# Designing a nanobody against profilin

The target is profilin from Rhodosorus marinus: MGGKDPKLEKKLIAAASDWKRAVVFTEEKVLASNWEVQISDLKPFCTAFRDRDATIAAGFDLQADHFDVNRWHDDYSPMLANGRRGDALSGEGIALAKMGTTFVLVTFTYPVVSALAMSQLRDFCRAEFSS

The starting binder is a nanobody, numbered sequentially along its chain: DVQLVESGGGSVQAGGSLRLSCAASGRTSSIDAMAWFRQAPGKEREFVVAIEKYDGFISYADSVKGRFTISVDNAKDTVYLQMNSLKPEDTAVYYCAAYTVDMRADGDSQYWGLGTQVTVSS

This is the structural model for those sequences.
């Protein structure tokens, strides 16, 4: 069952004022989250960066929600992928970062645009997991 | 390293129309999204509309849907906001925002204009 990291969770919740759902995880366990999520919900994301074309074709499934994936940055650390669900008037974005063995997944709605979410996620990952 | 200049604000009676412009300069090739926000006196800045350049996805705030239309002229690095059926509640300073994504960068990812006043009288 791996335990959450209370210091990291406090930092995630502070950063998540702009994000709807946010979770930090590894292949084995959830480290921090702002909503009810199990590692079994997140395992498919752990292989997302192994095959760009397969991931874009499949999209992301987060619990009951399906997101199309249409943006990809894998040439620097963290690696980032981004997608969206819903229509232009009520859509929700998703962004996944991988830095080493750690993943961060966020969802967001306007006023947070994908570019902002990705930049925030990049900076969060670099601040928390760089060494 | 992106500068934004808004124009087109002014005064109009309720039911009227205005067209705002936001011209971007500087490192405009790095702009990944543009947006309009507004701030009425005594209120927090609120979202109006955004357009994401990579897929053309547009999202409008509920309060402006059907009345406002965003468009982009990429040759001029300019975004427009066509505001129709204006209401007194639309009175605000309107700000343009631009967003960049550069995975190598550790600098600013969000840029703001100085704003343009829109006043709608009843």
């Amino acid at each position: 069952m791996g335990g959450k990291d209370p210091k990291l969770e406090k930092k995630l919740i502070a950063a998540a004022s702009d994000w709807k759902r946010a979770v930090v995880f590894t292949e084995e366990k959830v480290l921090a989250s702002n909503w009810e999520v199990q590692i079994s919900d997140l395992k498919p994301f752990c292989t997302a960066f192994r095959d760009r074309d397969a991931t874009i074709a499949a999209g992301f499934d987060l619990q009951a929600d399906h997101f199309d994936v249409n943006r990809w940055h894998d040439d620097y650390s963290p690696m980032l992928a981004n997608g969206r669900r819903g229509d232009a008037l009520s859509g929700e974005g998703i962004a996944l970062a991988k830095m080493g063995t750690t993943f961060v997944l966020v969802t967001f709605t306007y006023p947070v645009v994908s570019a902002l979410a990705m930049s925030q996620l990049r900076d969060f990952c670099r601040a928390e997991f760089s060494s | 390293d992106v500068q934004l200049v808004e124009s087109g604000g002014g005064s109009v009676q309720a039911g009227g129309s205005l067209r705002l412009s936001c011209a971007a300069s500087g490192r405009t090739s790095s702009i990944d999204a543009m947006a309009w926000f507004r701030q009425a006196p005594g209120k927090e800045r609120e979202f109006v509309v955004a357009i994401e350049k990579y897929d053309g996805f547009i999202s409008y705030a509920d309060s402006v849907k059907g009345r406002f239309t965003i468009s982009v002229d990429n040759a001029k690095d300019t975004v427009y906001l066509q505001m129709n059926s204006l209401k007194p509640e639309d009175t605000a300073v309107y700000y343009c925002a631009a967003y960049t994504v550069d995975m190598r960068a550790d600098g600013d990812s969000q840029y703001w204009g100085l704003g343009t006043q829109v006043t709608v009288s009843s």

Every structure and binding outcome here comes from computer prediction, not from measurement.

## The CDR3 aspartates

Trial 1. Does D108S weaken the interaction between binder and target?

Result: No, the predicted interaction is essentially unaffected. Neither aspartate nor serine at this CDR3 position makes lasting contact with profilin. The starting sequence remains the working design.

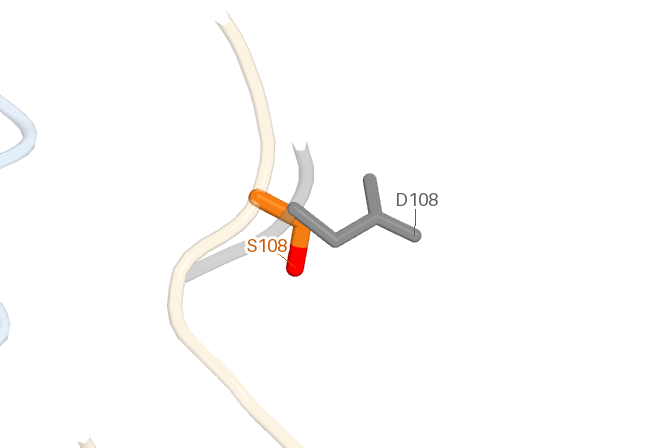
D108S, with no target residue near enough to draw; close-ups show old side chains in gray, new ones in orange and target residues in blue. In every panel, a dashed line is a polar contact in that particular model; the text follows the consensus of the predictions, so the two can differ.

Trial 2. Could D102S boost affinity for the target?

Result: No, it likely reduces predicted binding. Serine keeps the backbone hydrogen bond to target Arg122, while binder Thr100 loses its bond to target Ser119. Aspartate's charge may suit this arginine-bearing helix, but the contacts do not settle the cause.

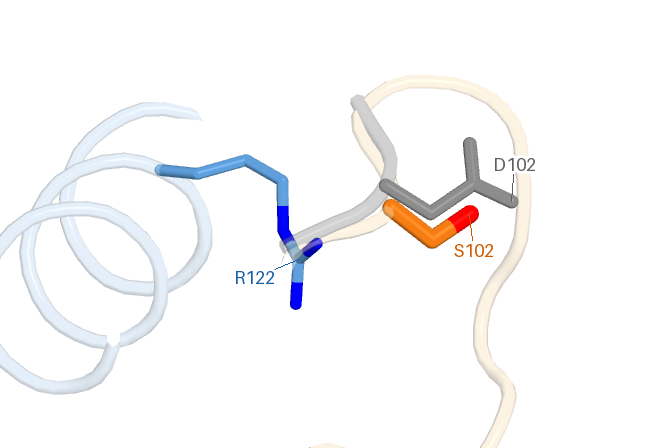
D102S beside target Arg122.

## CDR1 and CDR2 at Arg71 and Arg84

Trial 3. If you tried E52P, what outcome would you anticipate?

Result: A large predicted decline, with no reliable bound arrangement. In CDR2, Glu52 forms a salt bridge with target Arg84 and hydrogen bonds with target Ser114, including its backbone. Proline's side chain can do neither.

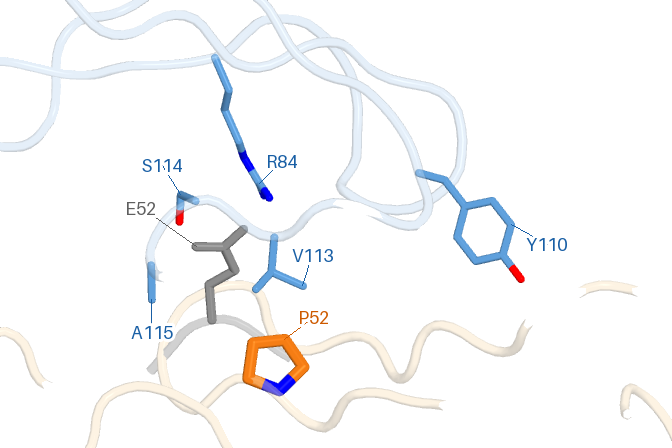
E52P near target Arg84, Tyr110 and Ser114.

Trial 4. Does E52S weaken the interaction?

Result: Yes, predicted binding falls sharply, and the binder's placement is again uncertain. Serine is polar but short and neutral. Together with proline, it suggests that this position needs glutamate's reach and charge.

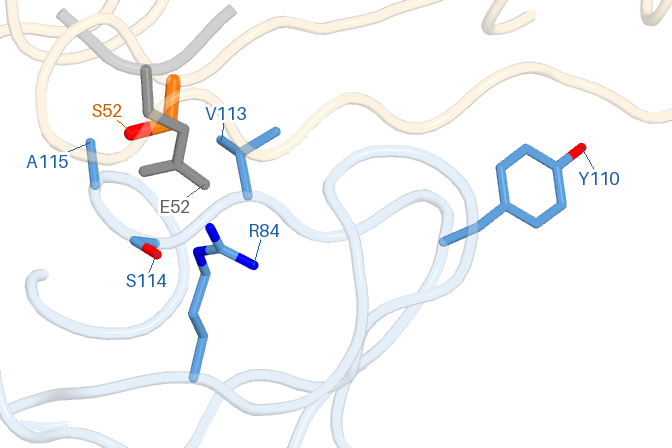
E52S near target Arg84, Tyr110 and Ser114.

Trial 5. Could D32L boost affinity?

Result: No, predicted binding drops steeply, leaving no trustworthy model of the complex. Asp32 in CDR1 forms a salt bridge with target Arg71 and rests against target Ala115. Leucine offers the arginine no countercharge, which probably explains the loss.

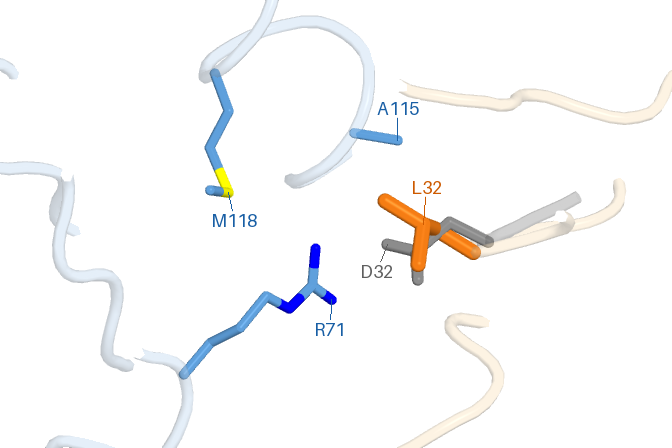
D32L near target Arg71, Ala115 and Met118.

Trial 6. What would you expect from F57Y?

Result: Essentially no change in predicted binding. Phe57 in CDR2 lies against target Arg84, Asp87 and Ala88. Tyrosine keeps the Arg84 and Ala88 contacts, and its hydroxyl brings no apparent benefit.

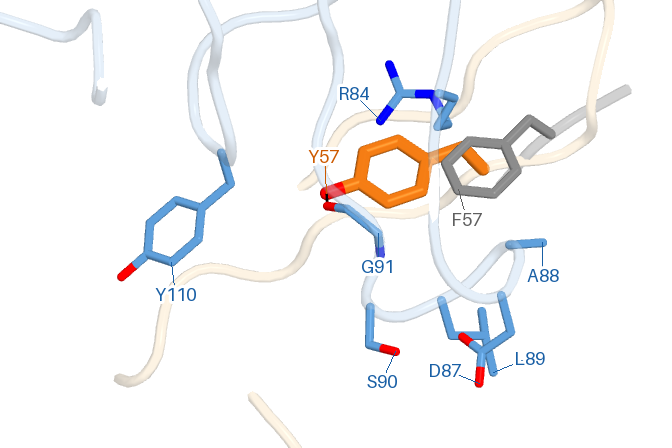
F57Y near target Arg84, Asp87 and Ala88.

Trial 7. Does D32E weaken the interaction?

Result: No, the modelled interaction holds steady. Glutamate preserves both the salt bridge to target Arg71 and the contact with Ala115. Set beside leucine, this suggests that negative charge matters more here than exact length.

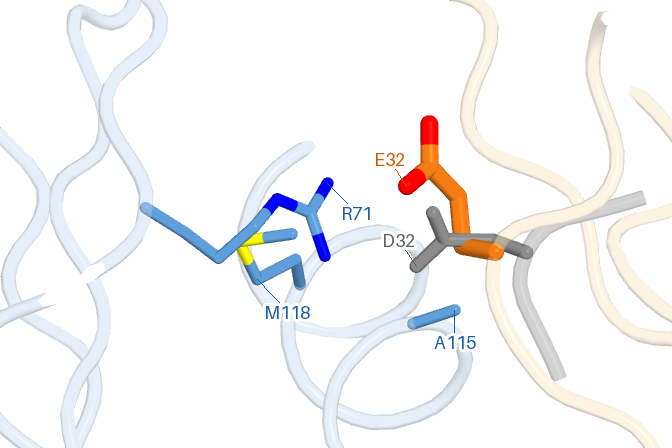
D32E near target Arg71, Ala115 and Met118.

## Around Tyr76, Asn70 and the target helix

Trial 8. Could R104K boost affinity?

Result: No, predicted binding stays level. Lysine leans on target Tyr76 as arginine does, so this CDR3 contact appears not to need the guanidinium group.

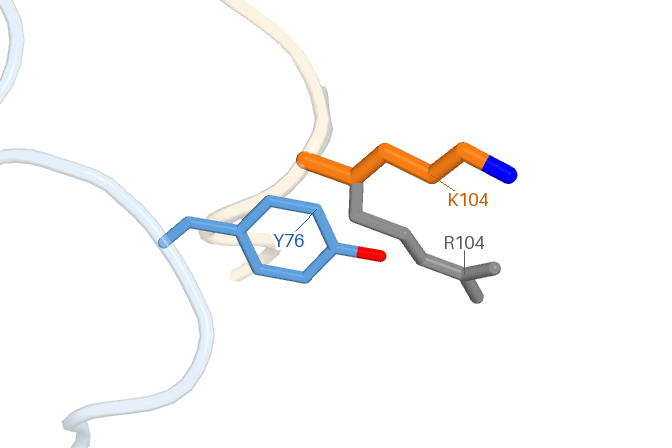
R104K beside target Tyr76.

Trial 9. If you tried R104A, what would you anticipate?

Result: Essentially no predicted change. Even alanine touches target Tyr76, suggesting that neither length nor positive charge is required at this position.

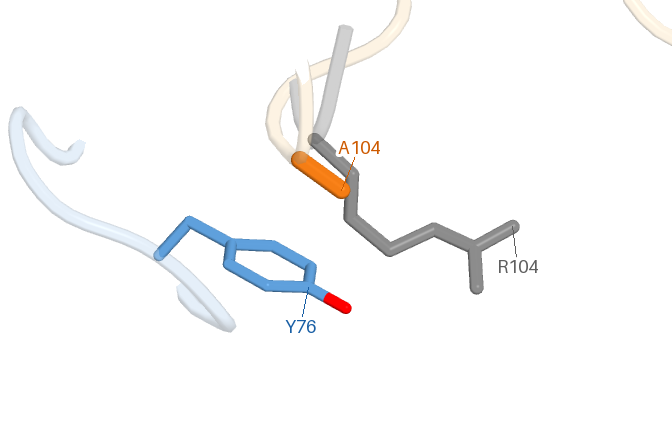
R104A beside target Tyr76.

Trial 10. Does Y54A weaken the interaction?

Result: No, predicted binding is about the same. Tyr54 in CDR2 covers target Asn70 and Arg71, whereas alanine only grazes Arg71. New contacts elsewhere, including binder Phe57 with target Gly91, may compensate.

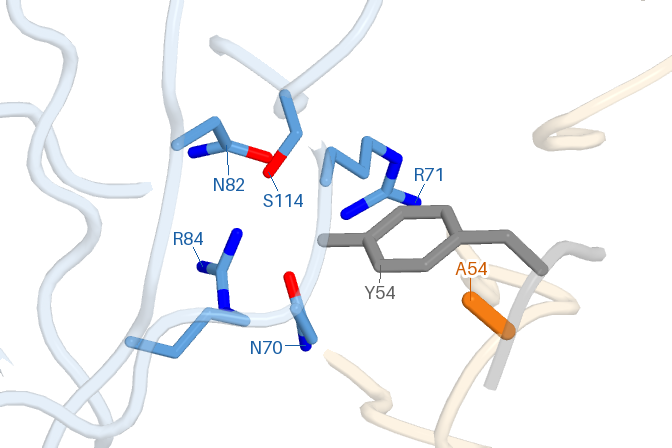
Y54A near target Asn70, Arg71 and Asn82.

Trial 11. Could S109G boost affinity?

Result: No, predicted binding declines. Ser109 in CDR3 only brushes target Leu116 and Ser119, and glycine makes no lasting contact. So small a contact hardly explains the decline; glycine may loosen the loop. The working design is still the starting sequence.

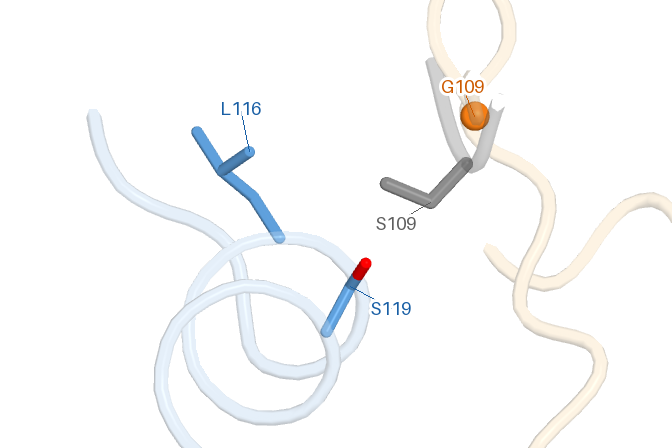
S109G near target Leu116 and Ser119.

Trial 12. What outcome would you anticipate from V101L?

Result: A predicted improvement. Val101 in CDR3 touches target Ala115 and Met118, while leucine reaches His73, Met118 and Ser119. The longer hydrophobic side chain probably fills the space between the target's helix and strand better. Binder Asp55 also gains a salt bridge to target Arg84, but that appears in trials 1 and 2 without benefit. V101L joins the working design.

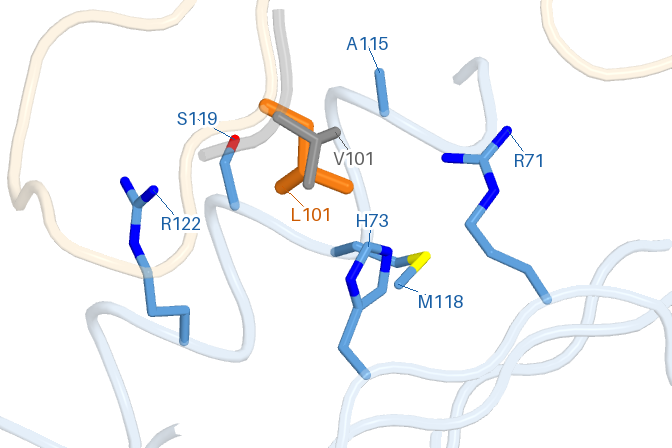
V101L among target His73, Ala115, Met118 and Ser119.

## CDR2 at Tyr110 and Arg84, with CDR3

Trial 13. Does F57W weaken the interaction?

Result: No, the predicted interaction is essentially unaffected. Tryptophan keeps phenylalanine's contact with target Arg84 and adds a hydrogen bond to target Tyr110. An extra bond need not bring a net gain, and the working design keeps Phe57.

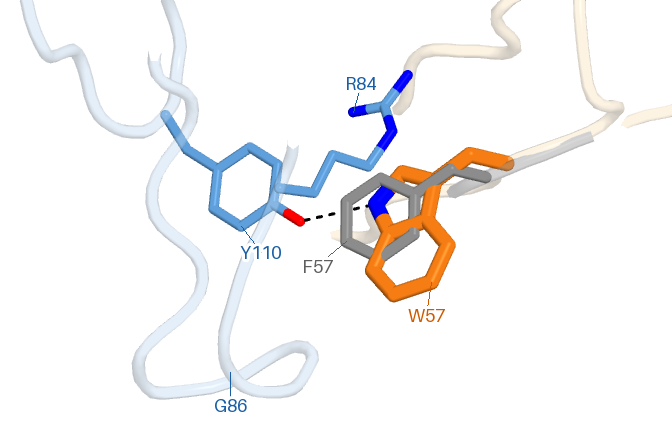
F57W near target Arg84, Gly86 and Tyr110.

Trial 14. Could S59Y boost affinity?

Result: Yes, it likely boosts predicted binding. In the working design, Ser59 in CDR2 scarcely reaches target Tyr110. Tyrosine settles against both Tyr110 and Val113, plausibly covering a hydrophobic loop surface that serine leaves open. S59Y is carried forward with V101L.

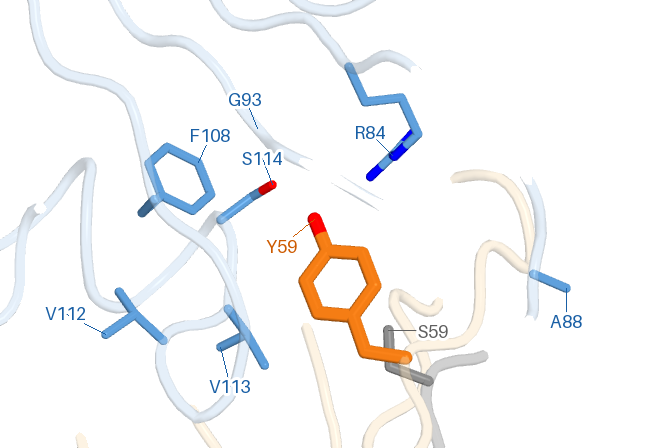
S59Y near target Arg84, Ala88 and Val113.

Trial 15. If you tried L101A, what would you expect?

Result: A predicted decline. Leucine fits against target His73 and Met118, while alanine makes only glancing contact with Arg71 and His73. Both smaller residues tried here trail leucine, supporting the idea that this space rewards hydrophobic bulk. Leu101 stays.

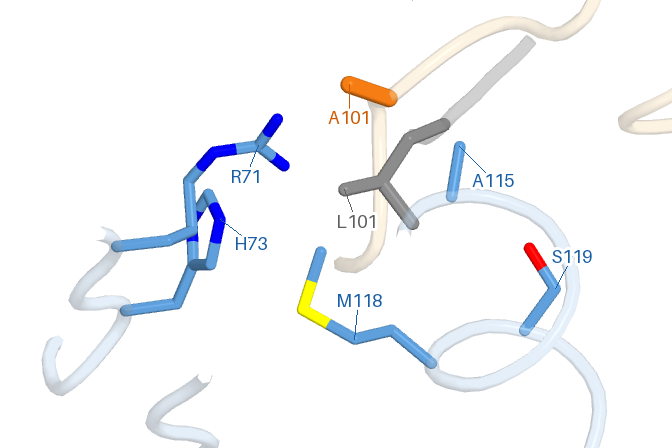
L101A near target Arg71, His73 and Met118.

Trial 16. Does D108S weaken the interaction now that the binder carries V101L+S59Y?

Result: No, predicted binding again holds level. Neither residue engages profilin steadily, and a new backbone hydrogen bond from binder Gly107 to target Arg122 brings no clear advantage. Asp108 stays.

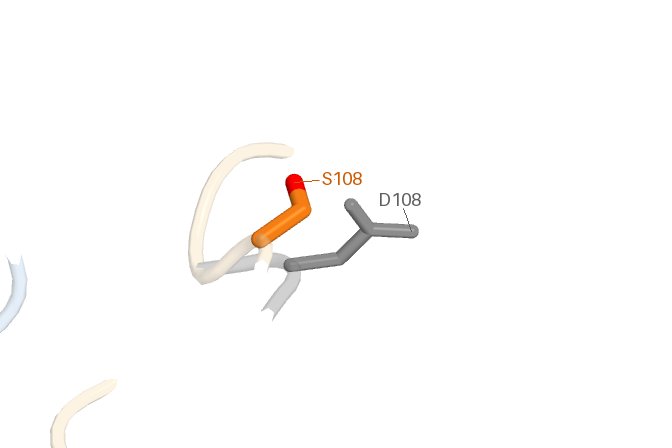
D108S, with no target residue near enough to draw.

Trial 17. Could D55N boost affinity?

Result: Yes, predicted binding improves. Asp55 in CDR2 has a hydrogen bond to target Asn70 and a salt bridge to Arg84, whereas asparagine only skims both. Meanwhile, binder Glu52 gains a hydrogen bond and packing with target Tyr110, and binder Tyr54 meets target Ser114. Binder Phe57 and Lys65 lose their contacts with the target's Asp87 to Leu89 stretch. Removing a negative charge near Glu52 may let CDR2 seat better, though this is an inference. D55N is kept.

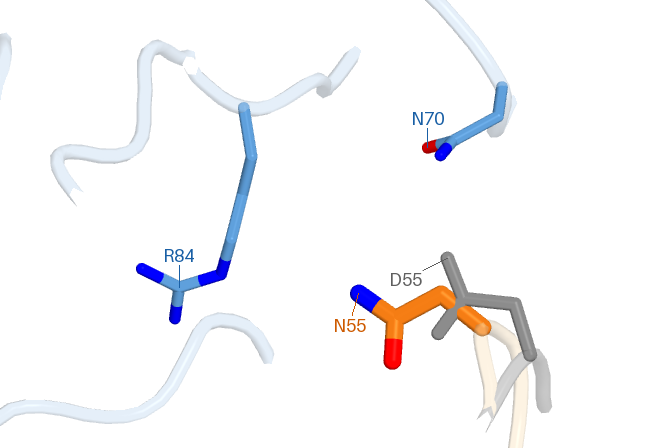
D55N beside target Asn70 and Arg84.

## The whole interface

The best design carries D55N+S59Y+V101L. It is predicted to bind far better than the starting nanobody, with a confidently modelled interface.

Its sequence is: DVQLVESGGGSVQAGGSLRLSCAASGRTSSIDAMAWFRQAPGKEREFVVAIEKYNGFIYYADSVKGRFTISVDNAKDTVYLQMNSLKPEDTAVYYCAAYTLDMRADGDSQYWGLGTQVTVSS

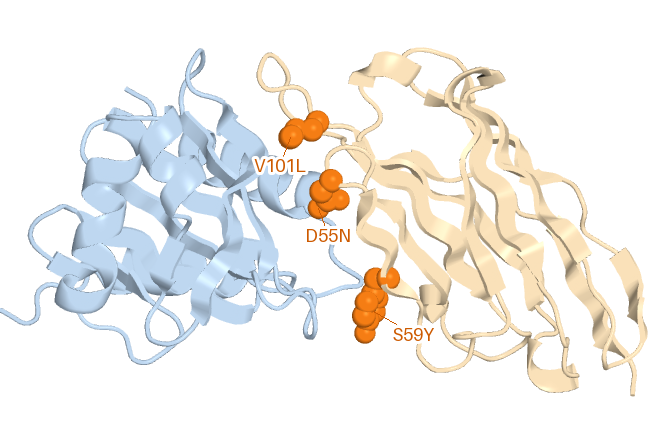
The final complex, with the target pale blue, the binder pale orange and the side chains changed from the start as orange spheres.

The predictions favor two acidic anchors on the binder: aspartate or glutamate at position 32, facing target Arg71, and Glu52, linking target Arg84 and Ser114. They also favor leucine at binder position 101 against target Met118, tyrosine at 59 against target Tyr110, and neutral asparagine over aspartate at 55.

In the final model, CDR3 grips the target helix through backbone hydrogen bonds to Ser119, Arg122, Asp123 and Arg126. Binder Met103 nestles among target His73, Tyr76 and Leu80, though no trial tests it. Binder position 57 accepts all three aromatics tried, and positions 104 and 108 tolerate smaller residues. Tyr54 appears dispensable in the starting design, but hydrogen-bonds to target Asn70, Asn82 and Ser114 in the final one, so that tolerance may not carry over.

The predictions argue most strongly against neutralizing either acidic anchor. They also disfavor shrinking Leu101, replacing Asp102 with serine, and replacing Ser109 with glycine.